Substitutions in a minibinder against a Novosphingobium OmpA family protein

The target was an OmpA family protein from Novosphingobium.

Target sequence: MASGPVHAQSAVRIEAGALVLPAPVRFESGTDVLAKGSDEGLSQVAQFLAEKSYISLLRIETNASMLPDRDANLTLGAARAKRLSAWFEAHGIDCKRLILVTFGQDKPVAAGRSEENERVEFRPAKLRGLAIGGMPVDGGGMVVQPPCP

Starting binder: NKHKELVKFLAKNISEKDMRKIVEKSFQKLLAKLDEGKDIKKDIKAVKEFQSLLKLYKDYLKELAKQ

Structure prediction before any mutation:
């Protein structure tokens, strides 16, 4: 019995090509462990995908910058992407709707090791099967093992 | 090429902020049509073209900053 989304919970939208979530999705520093509160944000993404069936492919973009070297951050970013994919599959999202991408430390928004660079972004990459802005391939980053075995 | 001349014109007349607003407005129009179940072939093409122009615009500004 849904009376429509609660005002605060219905604020998921797309801006500048990415989902804007009221509840952020984060990992504990230097790990692939989801931080407290991230289940709420992931549930908001899952609900949004269910409501917007025209999003036929969603890029999950992870970043990691807190480890000492680039390769370690790339590996951590990949592990984070896999963790998110597993969460979505466990919560009913078809793995064929997801593409996993990590930038490691290579797409910073702040200089150096900064928590601002530890972000997760969700970007529609196909709408009704049509690629947008080249996004599955040309959106950059390293494609992590596909979520569908 | 003809896109370079267009980009130079845009750089003289439109800020990066305004270029981003144009791209964003085009994308929001596309999303509205998707929500309504309408045909989107023209709209997705327009979004791709504006995104490409914004990239070229930013690259041109970077080139100018090196001079």
């Amino acid at each position: 019995m849904a009376s429509g989304p609660v005002h605060a919970q219905s604020a998921v939208r797309i801006e500048a090509g990415a989902l804007v979530l009221p509840a952020p999705v984060r990992f504990e520093s230097g790990t692939d462990v989801l931080a407290k509160g991230s289940d709420e944000g992931l549930s908001q993404v899952a609900q949004f995908l269910a409501e917007k069936s025209y999003i036929s492919l969603l890029r999950i973009e992870t970043n990691a910058s807190m480890l000492p070297d680039r390769d370690a951050n790339l590996t951590l970013g990949a592990a984070r992407a896999k963790r998110l994919s597993a969460w979505f599959e466990a919560h009913g999202i078809d793995c064929k709707r997801l593409i996993l991408v990590t930038f490691g430390q290579d797409k910073p928004v702040a200089a150096g090791r900064s928590e601002e660079n530890e972000r997760v972004e969700f970007r529609p990459a196909k709408l009704r099967g049509l690629a947008i802005g080249g996004m599955p391939v040309d959106g950059g980053g390293m494609v992590v093992q596909p979520p569908c075995p | 090429n003809k896109h370079k001349e267009l980009v130079k014109f845009l750089a003289k007349n439109i800020s990066e902020k305004d270029m981003r607003k144009i791209v964003e407005k085009s994308f929001q129009k596309l999303l509205a049509k998707l929500d309504e179940g309408k045909d989107i072939k023209k709209d997705i093409k327009a979004v791709k073209e504006f995104q490409s122009l914004l990239k070229l615009y930013k690259d041109y500004l970077k080139e100018l900053a090196k001079q």

All structures and effects on binding described here were computed, and none was measured.

1. The first round put arginine in place of Ile40 and glutamate in place of Asp43, both in the binder's helix 3. Ile40 had only grazed target Leu127, Arg128 and Leu130, and Asp43 had no lasting contact. The variant ranked higher and became the running best. Neither new side chain settled against the target, so the benefit was probably indirect. Elsewhere, binder Asp39 gained a backbone hydrogen bond to target Arg128 and binder Lys41 met target Leu130, while binder Leu30 and Lys48 lost interactions.

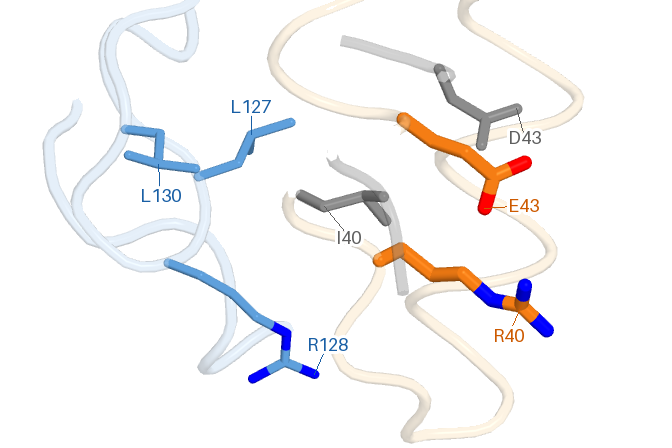
Arginine for Ile40 and glutamate for Asp43 near target Leu127, Arg128 and Leu130, with old side chains gray, new ones orange and target residues blue. The close-ups each come from a single predicted structure, whose polar contacts are dashed; the description keeps to bonds found in a majority of the models.

2. Next came histidine in place of Glu24 and isoleucine in place of Leu34, in helix 2. Glu24 had hydrogen-bonded to the backbone of target Ala16, and Leu34 had rested against target Tyr54, Leu127 and Arg128. This design ranked far lower. It could not be placed reliably on the target, which left the blame unassigned.

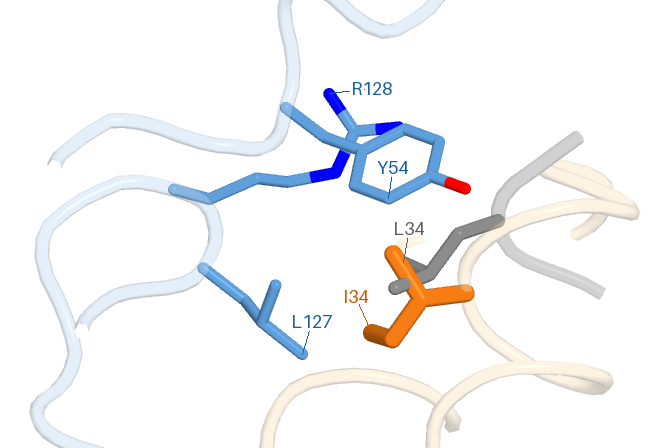
Isoleucine for Leu34, with target Tyr54, Leu127 and Arg128.

3. Helix 2 received glutamate in place of Arg20, which had no regular target partner, and tyrosine in place of Phe27, which lay against target Ile14 and Ile132. The pair came out ahead in the prediction and was carried forward. Tyr27 kept an aromatic ring against both isoleucines, and Glu20 stayed off the interface. The ring suited that hydrophobic patch, but the unchanged contacts did not explain the gain.

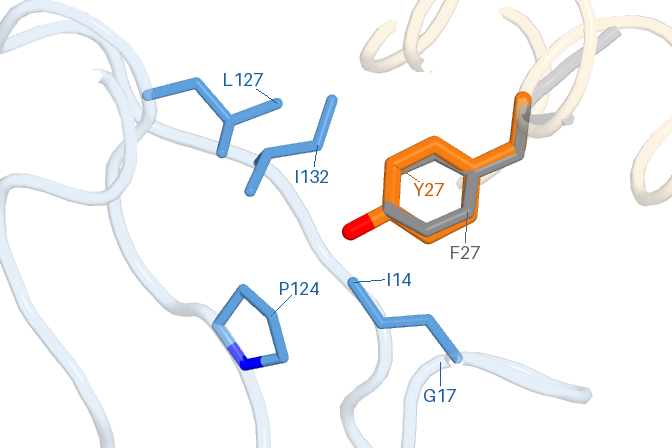
Tyrosine for Phe27, among target Ile14, Gly17, Pro124, Leu127 and Ile132.

4. This round tried glutamine in place of Lys48, a helix 3 residue lying along target Ala131 and Ile132. It ranked lower. Gln48 hydrogen-bonded to the backbone of target Ala131 but gave up the packing, suggesting that lysine's long aliphatic stem was worth more than the new bond.

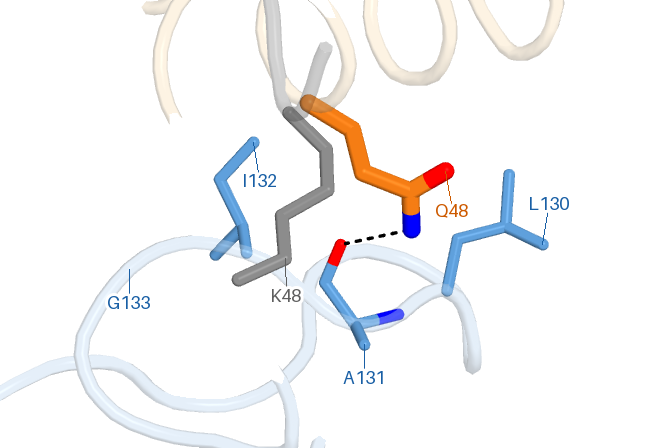
Glutamine for Lys48, beside target Leu130, Ala131, Ile132 and Gly133.

5. Tyrosine in place of Gln28 was paired with isoleucine in place of Leu31, in helix 2. Gln28 had hydrogen-bonded to the backbone of target Ile14, and Leu31 had touched target Ile14 and Tyr54. The variant fell far behind, and no dependable binding arrangement emerged. Losing the amide that paired with the target backbone was a plausible cause, though it was not tested alone.

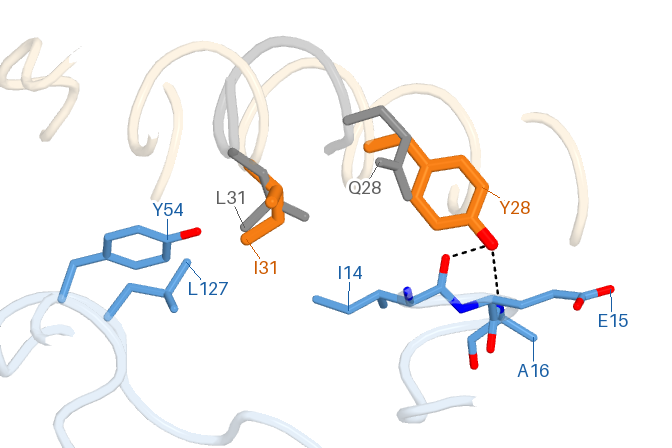
Tyrosine for Gln28 and isoleucine for Leu31, near target Ile14, Glu15, Ala16 and Tyr54.

6. The binder then took asparagine in place of Leu31, the neighbor of target Ile14 and Tyr54, and glutamate in place of Lys48, the neighbor of target Ala131 and Ile132. The prediction ranked it lower. Both new side chains only skimmed the target, the binder shifted, and its Lys38 and Asp39 lost their backbone hydrogen bonds to target Arg128. Polar groups probably stood in poorly for the nonpolar surfaces they replaced.

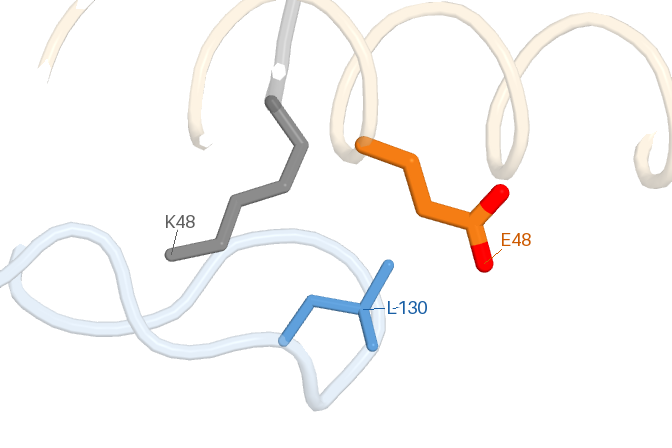
Glutamate for Lys48 near target Leu130, with the old binder superimposed on the new pose.

7. Helix 3 was given leucine in place of Ile44 and tryptophan in place of Lys48. Ile44 had sat against target Leu127, Arg128 and Leu130, and Lys48 against target Ala131 and Ile132. The result came out far behind. Leu44 kept the target leucines but lost Arg128, and Trp48 hardly reached target Ala131. The backbone bonds to target Arg128 also went, so one or both new shapes may have fitted this target loop badly.

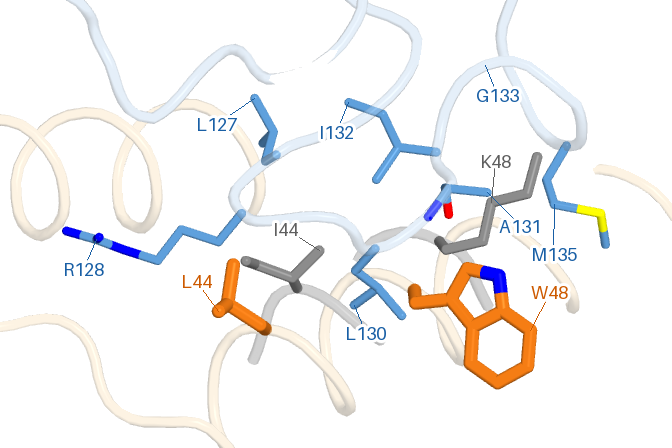
Leucine for Ile44 and tryptophan for Lys48, along target Leu127, Arg128, Leu130, Ala131 and Ile132.

8. A single substitution put valine in place of Lys41, which leaned on target Leu130 from helix 3. It ranked far lower. Val41 still met that leucine, but binder Tyr27 and Lys48 lost target Ile132, and binder Asp39 lost its bond to target Arg128. A change at this position apparently disturbed the seating of both helices.

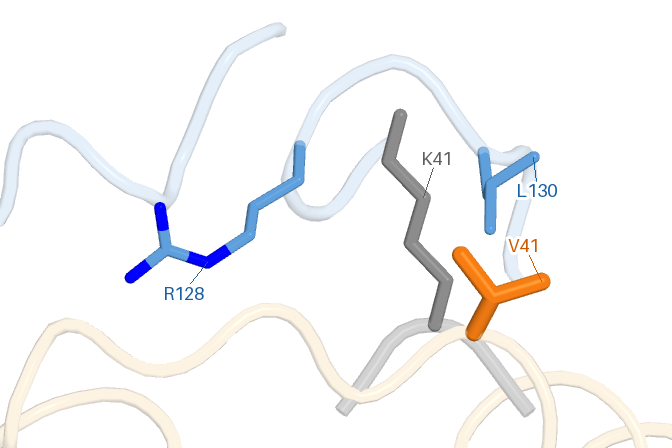
Valine for Lys41, with target Arg128 and Leu130.

9. Methionine went in place of Val47, a helix 3 residue touching target Ile132. The ranking was essentially unchanged, and valine stayed. Met47 held no consistent contact, which suggested that the position contributed little in this arrangement.

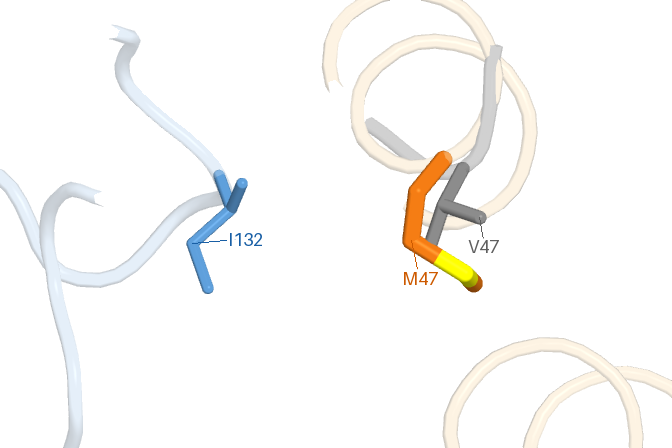
Methionine for Val47, near target Ile132.

10. This round combined isoleucine in place of Leu31 with methionine in place of Leu34. Leu31 had contacted target Ile14 and Tyr54, and Leu34 target Tyr54, Leu127 and Arg128. The variant came out about level and was not kept. Met34 retained the leucine's partners and Ile31 retained target Ile14, although the backbone bonds to target Arg128 disappeared. These hydrophobic exchanges seemed tolerable together, pointing tentatively to Tyr28 as the trouble in round 5.

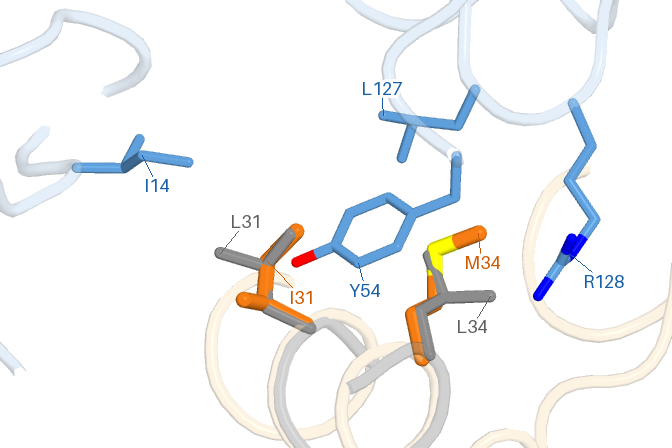
Isoleucine for Leu31 and methionine for Leu34, with target Ile14, Tyr54, Leu127 and Arg128.

11. Asparagine in place of Glu24 came with methionine in place of Lys41. Glu24 had bonded to the backbone of target Ala16, and Lys41 had touched target Leu130. The design ranked far below the running best. Met41 reached target Arg128 and Leu130, but Asn24, perhaps too short, found no stable partner. As in round 8, binder Asp39 lost its bond to target Arg128 and binder Lys48 lost target Ile132, so either substitution could have been responsible.

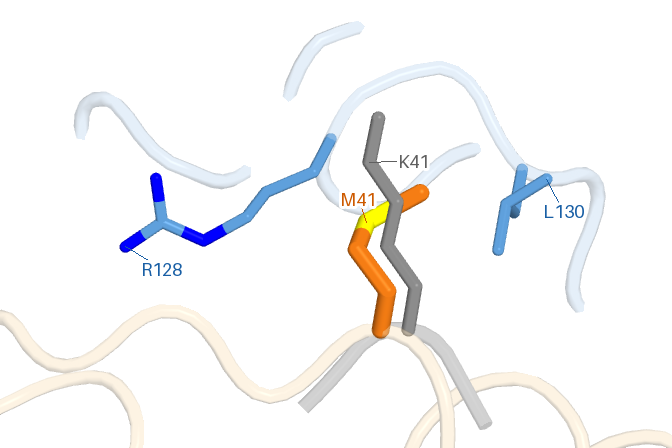
Methionine for Lys41, beside target Arg128 and Leu130.

12. The next variant had tyrosine in place of Leu34, which adjoined target Tyr54, Leu127 and Arg128, and phenylalanine in place of Val47, which adjoined target Ile132. It finished far behind in the prediction. Tyr34 touched target Tyr54 and Leu127 and hydrogen-bonded to the latter's backbone, while Phe47 kept target Ile132. However, binder Leu31 lost target Tyr54, and binder Arg40 approached the like charge of target Arg128. The added bulk may have displaced neighboring contacts.

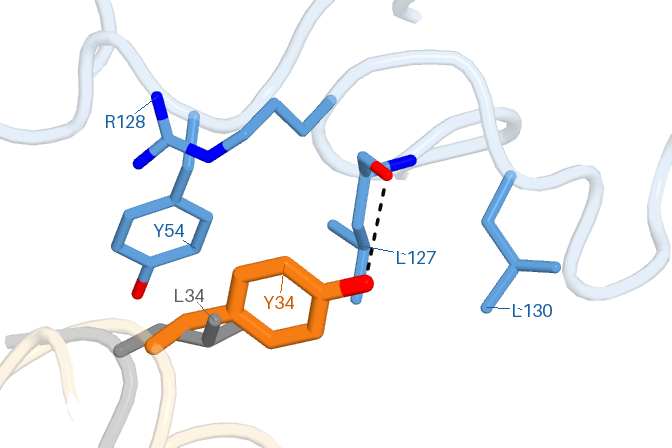
Tyrosine for Leu34, among target Tyr54, Leu127, Arg128 and Leu130.

13. Arginine was tried alone in place of Leu34, at its seat against target Tyr54, Leu127 and Arg128. It ranked far lower, and the prediction gave no trustworthy placement. A positive charge was probably unwelcome in a largely nonpolar site bordered by another arginine.

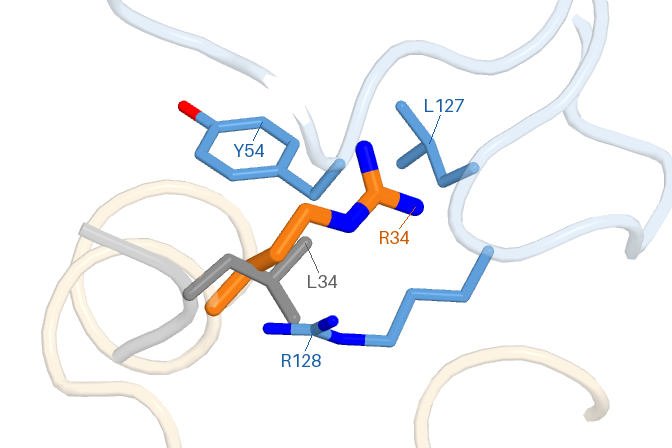
Arginine for Leu34 near target Tyr54, Leu127 and Arg128, with the variant superimposed on the earlier pose.

14. In the loop between helices 2 and 3, threonine went in place of Lys38, whose backbone had hydrogen-bonded to target Arg128. This ranked higher and became the running best. Thr38 made no persistent contact, but the binder shifted. Its Leu30 met target Leu127, and its Arg40 lay against target Arg128 despite their like charges, while its Leu34 and Asp39 let go of that arginine. The gain probably came from the new seating.

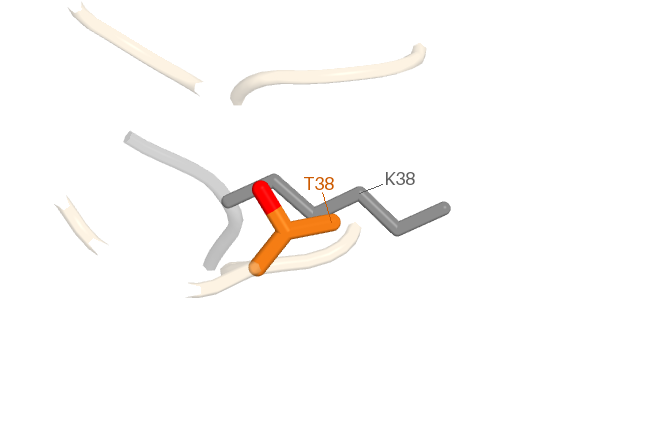
Threonine for Lys38, with no target residue near enough to show.

15. Valine went in place of the binder's own Ile14, a loop residue without a regular target contact. The prediction hardly moved, and isoleucine was retained. Val14 also stayed clear of the target, which probably explained the indifference.

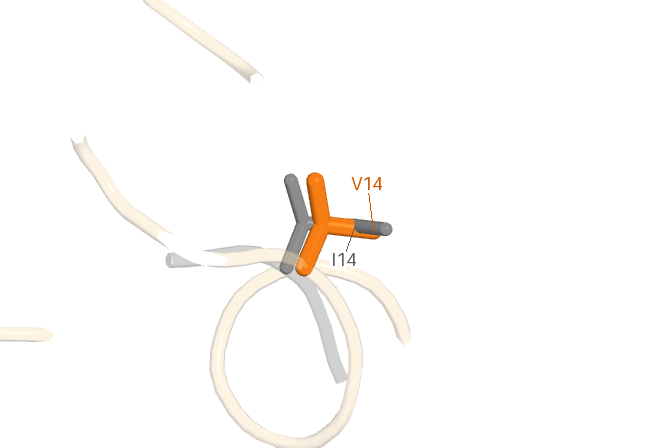
Valine for binder Ile14, with no target residue within drawing range.

16. This round put glycine in place of Val47, which now rested on target Leu127 and Leu130. The variant came out far behind. Gly47 only brushed target Leu130, and binder Ile44 and Lys48 lost that leucine, although binder Gln51 picked it up. Methionine had been tolerated before the shift, but glycine both removed the side chain and probably loosened helix 3.

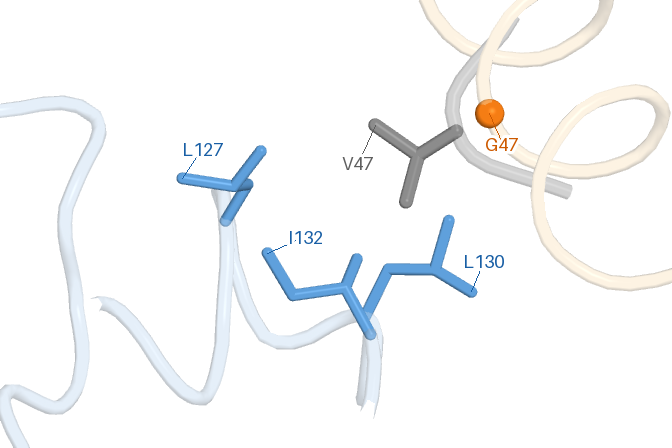
Glycine for Val47, with target Leu127, Leu130 and Ile132.

17. Methionine in place of Leu31 was combined with serine in place of Arg40. Leu31 had touched target Ile14 and Tyr54, and Arg40 had lain alongside target Arg128. The pair ranked far lower. Met31 kept both partners, but Ser40 scarcely reached the arginine. Binder Glu43 lost its salt bridge to target Arg128, and binder Gln28 its bond to the backbone of target Ile14. Those losses plausibly mattered, but could not be assigned to either substitution.

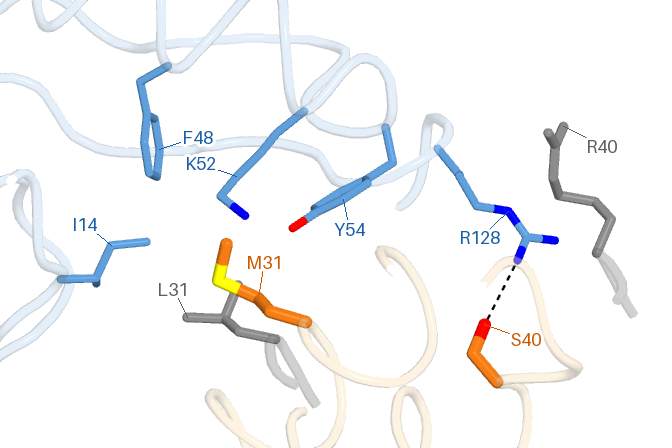
Methionine for Leu31 and serine for Arg40, with target Ile14, Phe48, Lys52, Tyr54 and Arg128.

18. Leucine was tried alone in place of Arg40, the neighbor of target Arg128. It came out far behind the running best. Leu40 made only glancing contact, the binder shifted, and the salt bridge from its Glu43 disappeared again. Binder Leu30 and Val47 also left target Leu127. Arg40 apparently did more to position helix 3 than its charge cost in repulsion.

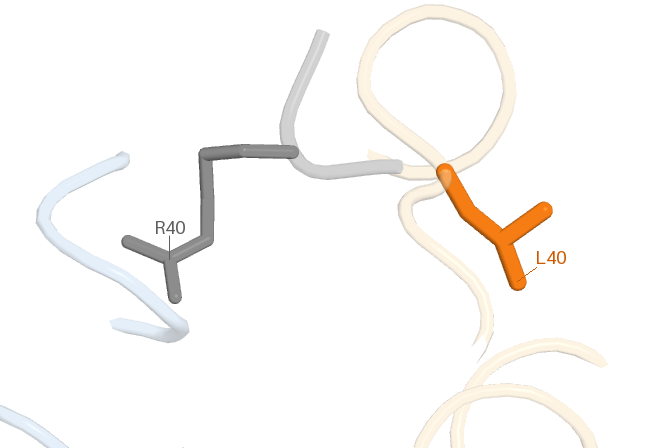
Leucine for Arg40, with the old binder superimposed on the new pose and no target residue near enough to show.

The best design overall came from round 14. It carried Glu20, Tyr27, Thr38, Arg40 and Glu43, ranked far higher than the start, and had a confidently predicted interface.

Final binder: NKHKELVKFLAKNISEKDMEKIVEKSYQKLLAKLDEGTDRKKEIKAVKEFQSLLKLYKDYLKELAKQ

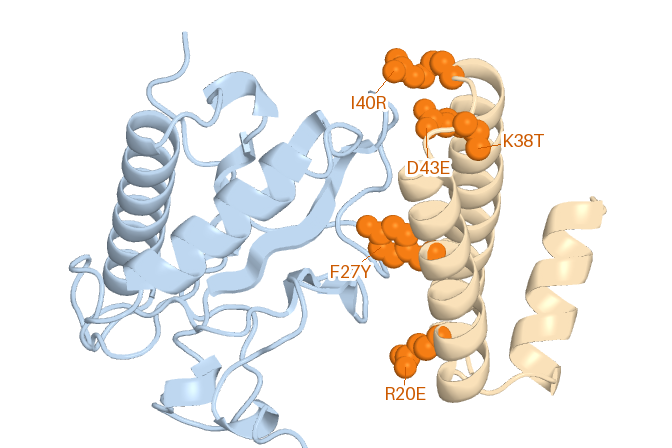
The final complex, with the target pale blue, the binder pale orange and side chains that differ from the start as orange spheres.

The predictions favored a hydrophobic stripe on binder helix 2: an aromatic ring at 27 against target Ile14, Gly17, Ile132 and Met135, and leucine-like side chains at 30, 31 and 34 covering target Ile14, Tyr54 and Leu127. Polar anchors bordered it. Binder Glu24 and Gln28 hydrogen-bonded to the target backbone at Ala16 and Ile14, and binder Asp35 paired with target Lys52 and Tyr54.

On helix 3, they favored Arg40 and Glu43 around target Arg128, lysine at 41, and the aliphatic surfaces of Ile44, Val47 and Lys48 against target Leu130, with threonine at 38 in the preceding loop. Binder Phe50, Leu54 and Tyr57 extended the modelled interface over target Ile132, Met135 and Pro136, though they were never varied.

Single substitutions argued against arginine at binder position 34, leucine at 40, valine at 41, glycine at 47 and glutamine at 48. Less certainly, because they came in pairs, the predictions also disfavored replacing Glu24 or Gln28, making position 31 polar, or putting large aromatic side chains at 34, 47 or 48.